Side-chain changes in a nanobody designed against a VapC family toxin

The starting design was a 117-residue nanobody set against a largely helical surface of a type II toxin-antitoxin system VapC family toxin from an Acidobacteriota bacterium. All structures and binding effects described here were predicted rather than measured, and may be mistaken.

Target sequence: MAEAAVAGERVLLDASALLAVIYEETGAGEVHEALRGQAVMSAVNVGEVVARLDEDGWTRREVAGVIDGFDLEIVPFDTAAAVLSGEFRSRTRRHAIGLGGRACVATAKQLGIPALTADPVWKKLRLPGVRVRCIGED

Starting nanobody: QVQLQESGGGLVQAGGSLRLSCKASGIDVSTIVATWYRQAPGKERELVALILLSGLTVTVDSVKGRFTISRDNVQNTVYLEMNNLKPEDTAVYYCNALDTDEKVHYWGQGTQVTVSS

Structure prediction before any mutation:
């Protein structure tokens, strides 16, 4: 079981977490719980979800409807987040975590909230000031 | 062979109600993401509502509070309950099923809904 969020605390979703709900993947229940509370997502990671759904043949209106329907707090990716993202490259590179993942963890640090992911590789990350939860177990 | 058959459309007065049905065969509605679309004359097809495998529903703002999507796994049917209908709801309504394993969309043939003032 991943580190539990503080009660009433916002949780930042990466793209894989939201896709787990959309496609009802293993561990999606944990993301469903976050969505009942205060779920946040970087605009960068929203873009990743949009790209994946488009690739999978969803229409533009379906994608817009699904994103709107989750009623997420969407955070713009500003210069401060961009700098943090760049600073994290050396600690994420060996795990093949690209800009999308770095944007997520940078935004999580910026907001002081945990990041929730479906990618188990994130359990290996040691990022100063970033809490990471992975859906499923441990 | 996957097939979707819509029914329940027709002519109704403004303020009235209709229930659309989408009967599925060749696939279980419990295993798909179901979506209702509509297309008015001269307009692009637009999403109205969808229901995820979990049962979580999404409804667009223009029909929120008036339309409800649901799924009956026993009857293998997806429904769209439409209440307080307005003339701007006039359209052909289509059912869509996304097979989440195969990432393939299936479409019904559509049912006409006409709302008179």
């Amino acid at each position: 079981m991943a580190e539990a969020a503080v009660a009433g605390e916002r949780v930042l979703l990466d793209a894989s977490a939201l896709l787990a709900v959309i496609y009802e993947e293993t561990g999606a229940g944990e993301v469903h719980e976050a969505l009942r509370g205060q779920a946040v997502m970087s605009a960068v990671n929203v873009g990743e979800v949009v790209a994946r759904l488009d690739e999978d043949g969803w229409t533009r209106r379906e994608v817009a409807g699904v994103i709107d329907g989750f009623d997420l707090e969407i955070v713009p990716f500003d210069t401060a987040a961009a700098v943090l993202s760049g600073e994290f490259r050396s600690r994420t590179r060996r795990h093949a975590i690209g800009l999308g993942g770095r944007a997520c963890v940078a935004t999580a640090k910026q907001l002081g909230i945990p990041a929730l992911t479906a990618d188990p590789v994130w359990k290996k990350l040691r990022l100063p000031g970033v809490r990471v939860r992975c859906i499923g177990e441990d | 062979q996957v097939q979707l058959q819509e029914s329940g459309g027709g002519l109704v007065q403004a303020g009235g109600s209709l229930r659309l049905s989408c009967k599925a065969s060749g696939i279980d509605v419990s295993t798909i993401v179901a979506t209702w679309y509509r297309q008015a004359p001269g307009k692009e097809r637009e999403l109205v509502a969808l229901i995820l495998l979990s049962g979580l529903t999404v409804t667009v703002d223009s029909v929120k509070g008036r339309f409800t999507i649901s799924r009956d796994n026993v009857q293998n049917t997806v429904y769209l309950e439409m209440n307080n209908l307005k003339p701007e709801d006039t359209a052909v309504y289509y059912c869509n099923a996304l097979d989440t394993d195969e990432k393939v969309h299936y479409w019904g043939q559509g049912t006409q809904v006409t709302v008179s003032s």

Residues are numbered sequentially along each chain, not by an antibody scheme. The nanobody's framework met the target's Arg61 and Glu62 through Tyr37, Glu44, Arg45 and Leu47. Its CDR2 loop covered the target's Glu24, Gly65, Val66, Gly69 and Phe70, while CDR1 and CDR3 converged on Trp58, and CDR3 also reached Tyr23 and Asp56. Each variant was compared with the working design, the best obtained up to that point.

The first variant combined Leu98→Asp and Thr100→Arg in CDR3, where the original residues rested on the target's Trp58 and Tyr23, respectively. Introducing them sharply decreased the predicted affinity. No reliable binding arrangement emerged, perhaps because charged groups suited these aromatic neighbours poorly.

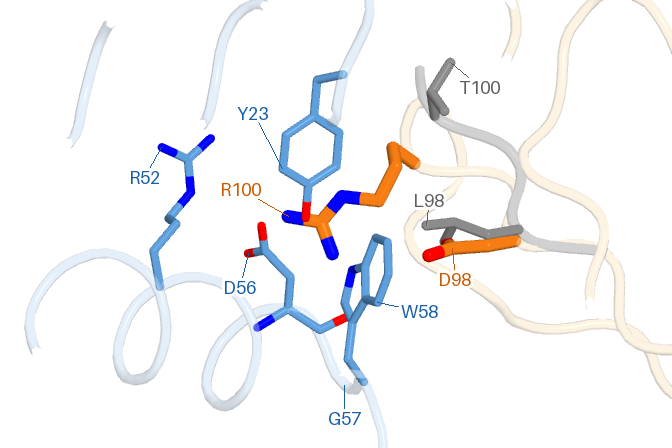
Leu98→Asp and Thr100→Arg laid onto the earlier pose near target Tyr23 and Trp58, with old side chains gray, new ones orange and target residues blue. Each close-up shows one of several predicted models, with close polar atoms joined by dashes; some don't hold up in repeat predictions, and the text doesn't count them.

Lys103→Arg replaced a CDR3 lysine that lay against the target's Tyr23 and Asp56, close to the like-charged Arg52. Against the working design, it was predicted to roughly tie on binding, and it was not kept. The arginine lay along Glu55 and Asp56 and hydrogen-bonded to the Glu55 backbone, suggesting that either long, basic side chain suited this acidic edge.

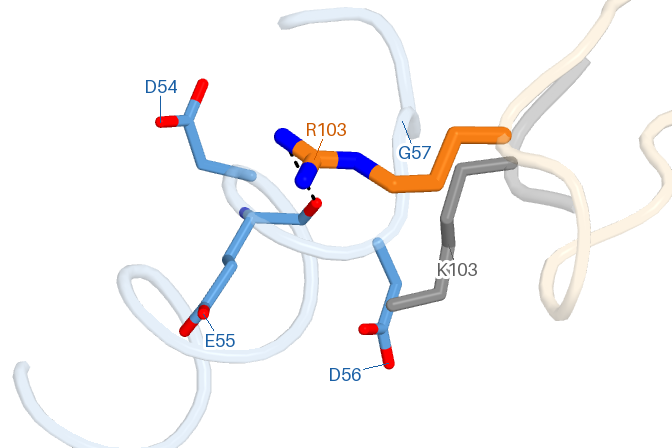
Lys103→Arg near target Glu55 and Asp56, with the old binder laid onto the new pose.

Val33→Phe, at a CDR1 contact with the target's Trp58, was paired with Lys103→Phe, beside Tyr23 and Asp56. Under this variant, the modelled interaction was strongly disfavoured. The nanobody could not be placed with confidence; crowding at Trp58 or loss of the positive charge could have been responsible.

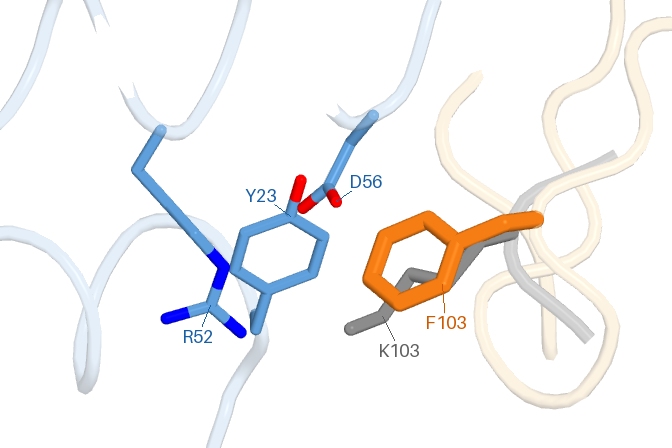
Lys103→Phe laid onto the earlier pose near target Tyr23, Arg52 and Asp56.

Ser54→Gly removed a CDR2 side chain that grazed the target's Glu24 and His32, while Val104→Thr altered a CDR3 residue with no stable target contact. Together they increased the predicted affinity, and the variant became the working design. Gly54 only brushed Glu24 and Thr104 made no lasting contact, but the binder's Leu52 now met Ile22 and its Leu53 met Tyr23. Glycine may have let the loop settle differently, although the two changes were not separated.

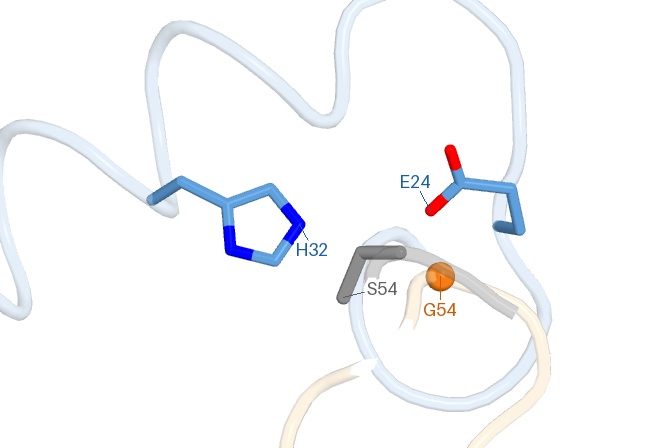
Ser54→Gly near target Glu24 and His32.

Leu56→Thr, at a CDR2 contact with the target's Phe70, came with Lys103→Tyr, beside Asp56. The pair was predicted to lose heavily to the working design. Thr56 lay against His32 instead and hydrogen-bonded to it, while Tyr103 stayed on Asp56. The new bond evidently did not offset the cost, which may have included removing a positive charge from beside an acidic residue.

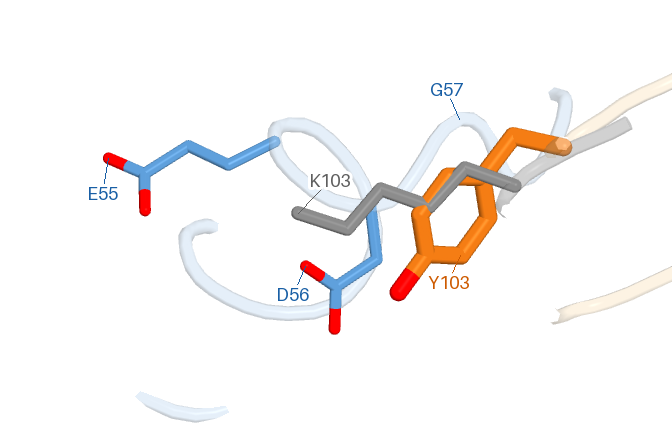
Lys103→Tyr near target Glu55, Asp56 and Gly57.

Leu53→Tyr changed the CDR2 residue resting on the target's Tyr23. Computed binding was essentially unaffected, and leucine was retained. The tyrosine kept the same partner, so either an aliphatic or an aromatic surface appeared adequate there.

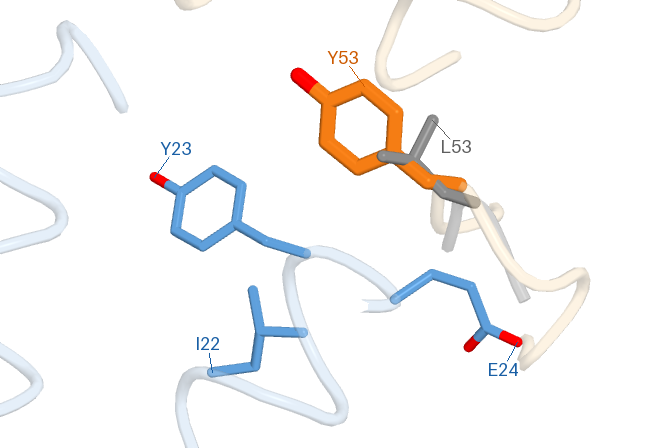
Leu53→Tyr near target Ile22, Tyr23 and Glu24.

Gly54→Tyr placed a ring where the binder had only skimmed the target's Glu24. Introducing it decreased the predicted affinity. The tyrosine pressed against both Glu24 and His32, but this added contact may have come at the expense of a loop shape that glycine permitted.

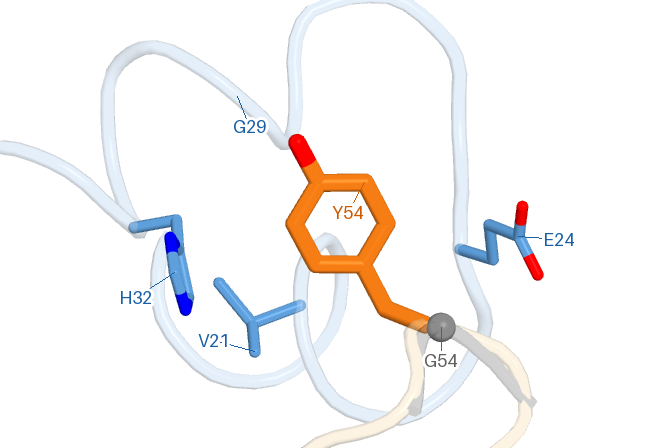
Gly54→Tyr near target Glu24 and His32.

Leu53→Ile and Gly54→His altered the neighbours facing the target's Tyr23 and Glu24, respectively. This variant was predicted to fall far behind the working design. Ile53 shifted to Glu24, His54 lay against Glu24 and His32, and the binder's Leu52 exchanged Ile22 for Phe70. Bulk at position 54, branching near the backbone at 53, or both may have displaced the loop.

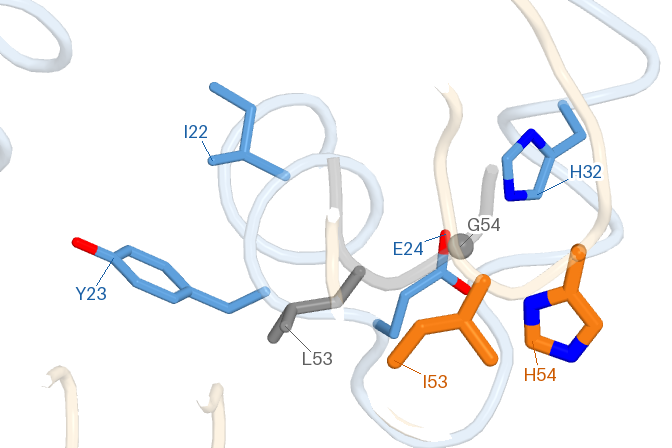
Leu53→Ile and Gly54→His near target Tyr23, Glu24 and His32.

Leu56→Thr, at the contact with the target's Phe70, was next combined with Val58→Ile, at a CDR2 position lying over Gly65 and Gly69. The modelled interaction was favoured, and both changes entered the working design. Thr56 made only glancing contact with Val21, His32 and Phe70, while Ile58 sat on Val66 and Gly69. The larger isoleucine plausibly fitted this nonpolar helix face better, though neither change was tested alone. The result also cast suspicion on Tyr103 in the earlier pairing with Thr56.

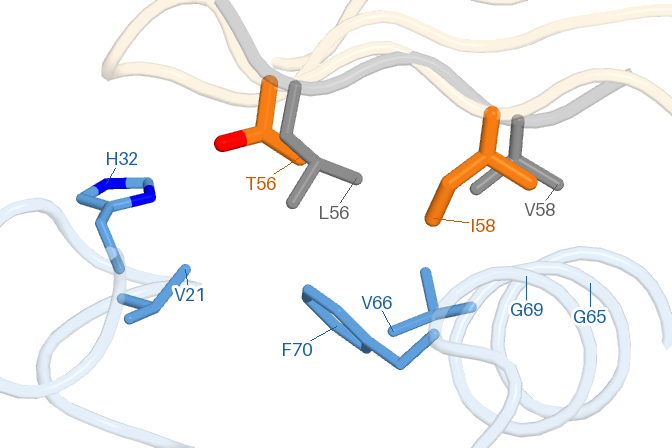
Leu56→Thr and Val58→Ile near target His32, Val66, Gly69 and Phe70.

Leu52→Arg replaced a CDR2 residue touching the target's Ile22 and Trp58, and Gly54→Asp replaced the glycine near Glu24. These changes greatly decreased the predicted affinity. No dependable complex was obtained, conceivably because one put a charge among hydrophobic residues and the other brought two acids together.

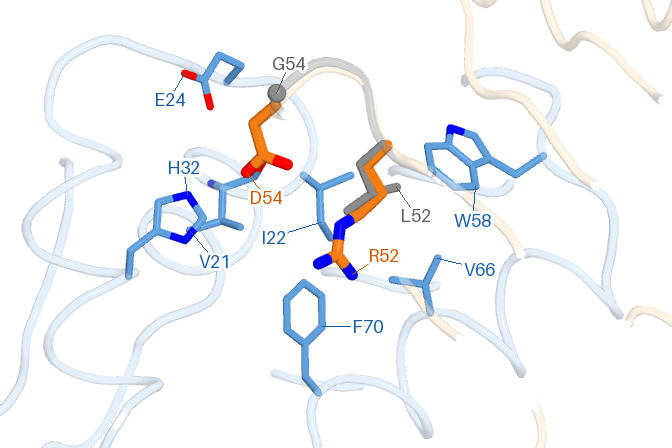
Leu52→Arg and Gly54→Asp laid onto the earlier pose near target Ile22, Glu24 and Trp58.

Ile58→Met, over the target's Val66 and Gly69, was joined by Asn96→Pro, at a CDR3 position in faint contact with Glu62. Against the working design, the pair was expected to lose on binding. Met58 retained only Gly69, and Pro96 had no stable partner. The binder's Thr35 gained contact with Glu62, while its Thr100 left Tyr23 and Trp58 for Asp56. Poorer packing by methionine or a proline-induced shift of CDR3 could account for the loss.

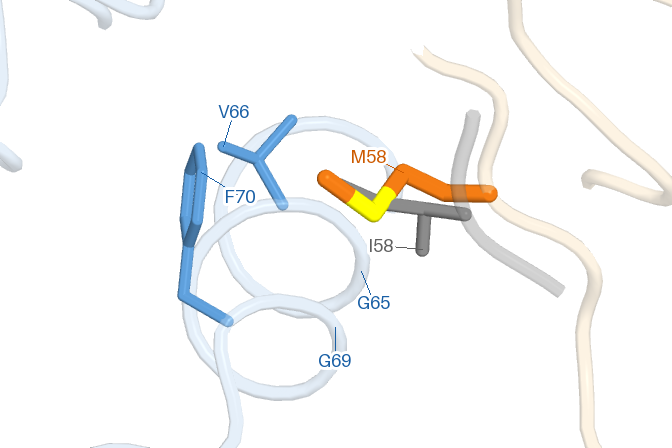
Ile58→Met near target Val66 and Gly69.

Leu98→Phe changed a CDR3 residue lying on the target's Trp58. Under this variant, the computed interaction was favoured, and it became the working design. Phe98 covered both Gly57 and Trp58; elsewhere, the binder's Leu52 gained Phe70 and its Leu47 lost Glu62. Because the change was made alone, the gain belonged to phenylalanine, whose broad ring probably complemented the tryptophan better.

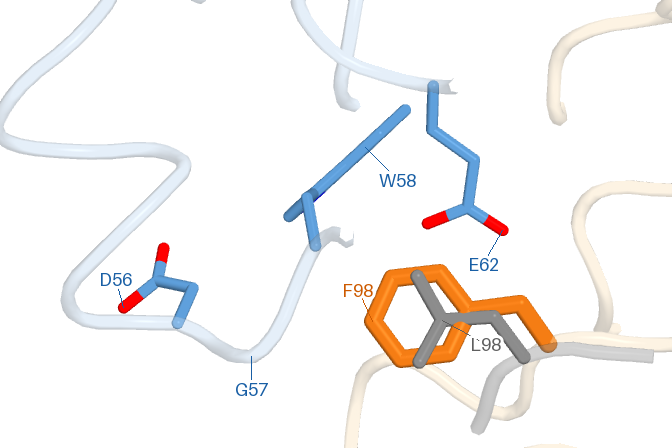
Leu98→Phe near target Gly57 and Trp58.

Leu53→Glu put an acid at the binder's contact with the target's Tyr23. Introducing it lowered the predicted affinity. The glutamate found no lasting partner, and the binder's Leu52 lost Phe70. A carboxylate was presumably a poor cover for the ring, particularly with the target's Glu24 nearby.

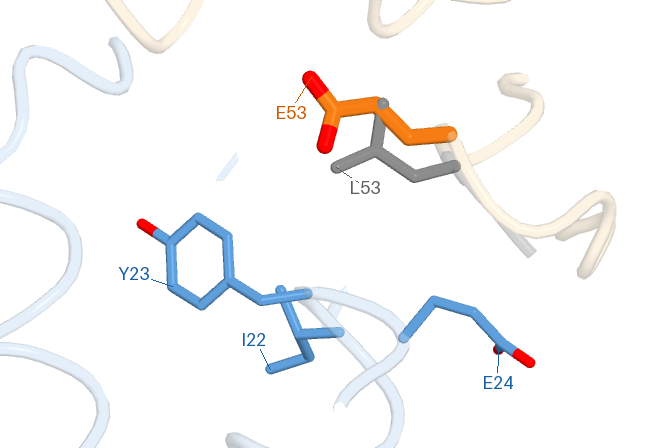
Leu53→Glu near target Tyr23 and Glu24.

Thr35→Lys in CDR1 and Asn96→Ile in CDR3 replaced two residues that lightly touched the target's Glu62. The variant was predicted to lose to the working design by a wide margin. Lys35 formed a salt bridge with Glu62, while Ile96 made no stable contact. The binder's Tyr37 left Arg61 to hydrogen-bond with Thr59 and Glu62, its Arg45 lost a backbone hydrogen bond to Arg61, and its Phe98 lost Gly57. These disturbances may have outweighed the new ion pair.

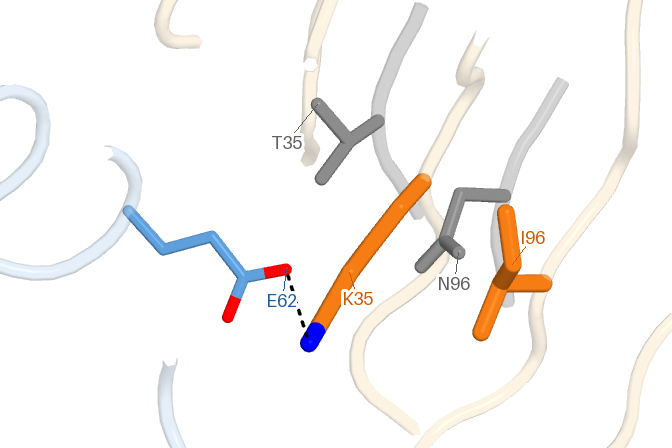
Thr35→Lys and Asn96→Ile near target Glu62.

Val33→Gly and Phe98→Leu reduced two side chains on the target's Trp58, the latter also touching Gly57. The modelled interaction was strongly disfavoured. Leu98 still reached both residues, but Gly33 lost its contact and the binder's Thr100 also left Trp58. The binder's His105 moved its hydrogen bond from Glu62 to the Gly57 backbone, while its Tyr37 and Leu47 picked up Glu62. Thinner coverage of the tryptophan was the likely cost, beyond simply undoing the phenylalanine gain.

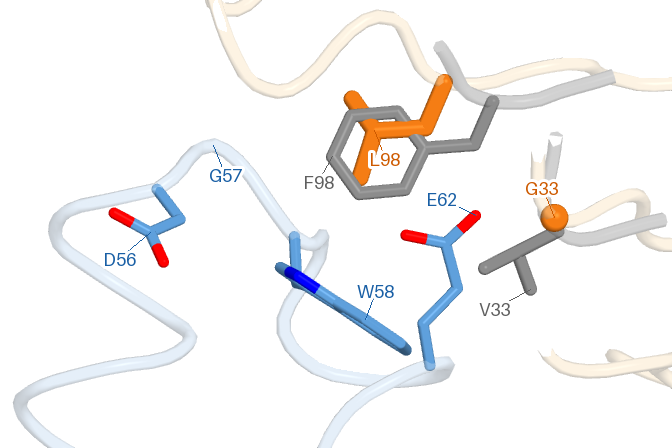
Val33→Gly and Phe98→Leu near target Gly57, Trp58 and Glu62.

Leu53→Ile, at the contact with the target's Tyr23, was combined with Lys103→Tyr, replacing a lysine that now lay on Asp56 and hydrogen-bonded to the Glu55 backbone. The pair greatly decreased the predicted affinity. No trustworthy placement remained to explain why, although each change had already appeared in another unfavourable pair.

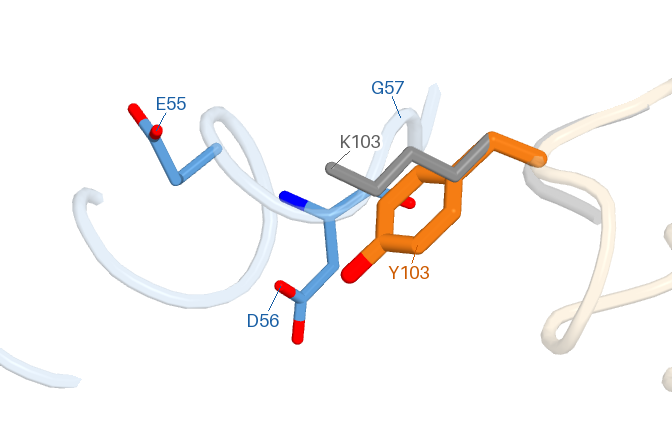
Lys103→Tyr laid onto the earlier pose near target Glu55, Asp56 and Gly57.

The best design overall carried Ser54→Gly, Leu56→Thr, Val58→Ile, Leu98→Phe and Val104→Thr. Its interface was modelled with confidence, and its predicted binding was far better than that of the starting design.

Final nanobody: QVQLQESGGGLVQAGGSLRLSCKASGIDVSTIVATWYRQAPGKERELVALILLGGTTITVDSVKGRFTISRDNVQNTVYLEMNNLKPEDTAVYYCNAFDTDEKTHYWGQGTQVTVSS

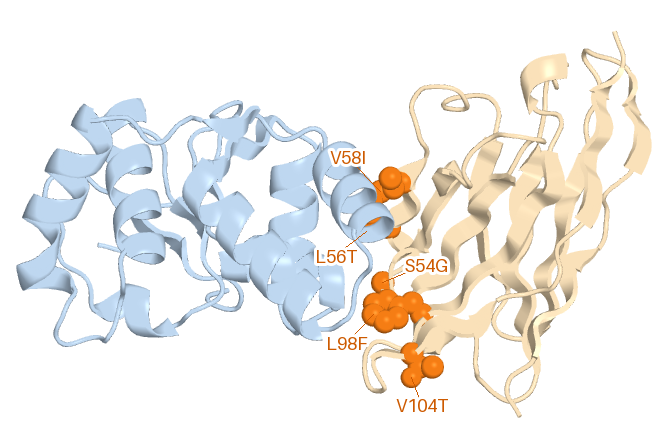
The whole final complex, with the target pale blue, the binder pale orange and side chains differing from the start as orange spheres.

The predictions favoured a binder that surrounded the target's Trp58 with uncharged side chains: Val33, Leu52, Thr100 and an aromatic ring at position 98. They also favoured leucine or tyrosine at 53 against Tyr23, glycine at 54, and aliphatic residues, Leu50 and Ile58, over the helix bearing Val66. At the polar margins, lysine or arginine at 103 suited the target's Glu55 and Asp56, while the binder's Tyr37, Glu44 and Arg45 held Arg61 and its His105 bonded to Glu62. The predictions argued against bulk at 54 and an acid at 53. On the weaker evidence of paired changes, they also discouraged charges at 52, 98 or 100, aromatic residues at 103, either extreme of size at 33, and a salt bridge to Glu62 gained at the expense of existing contacts.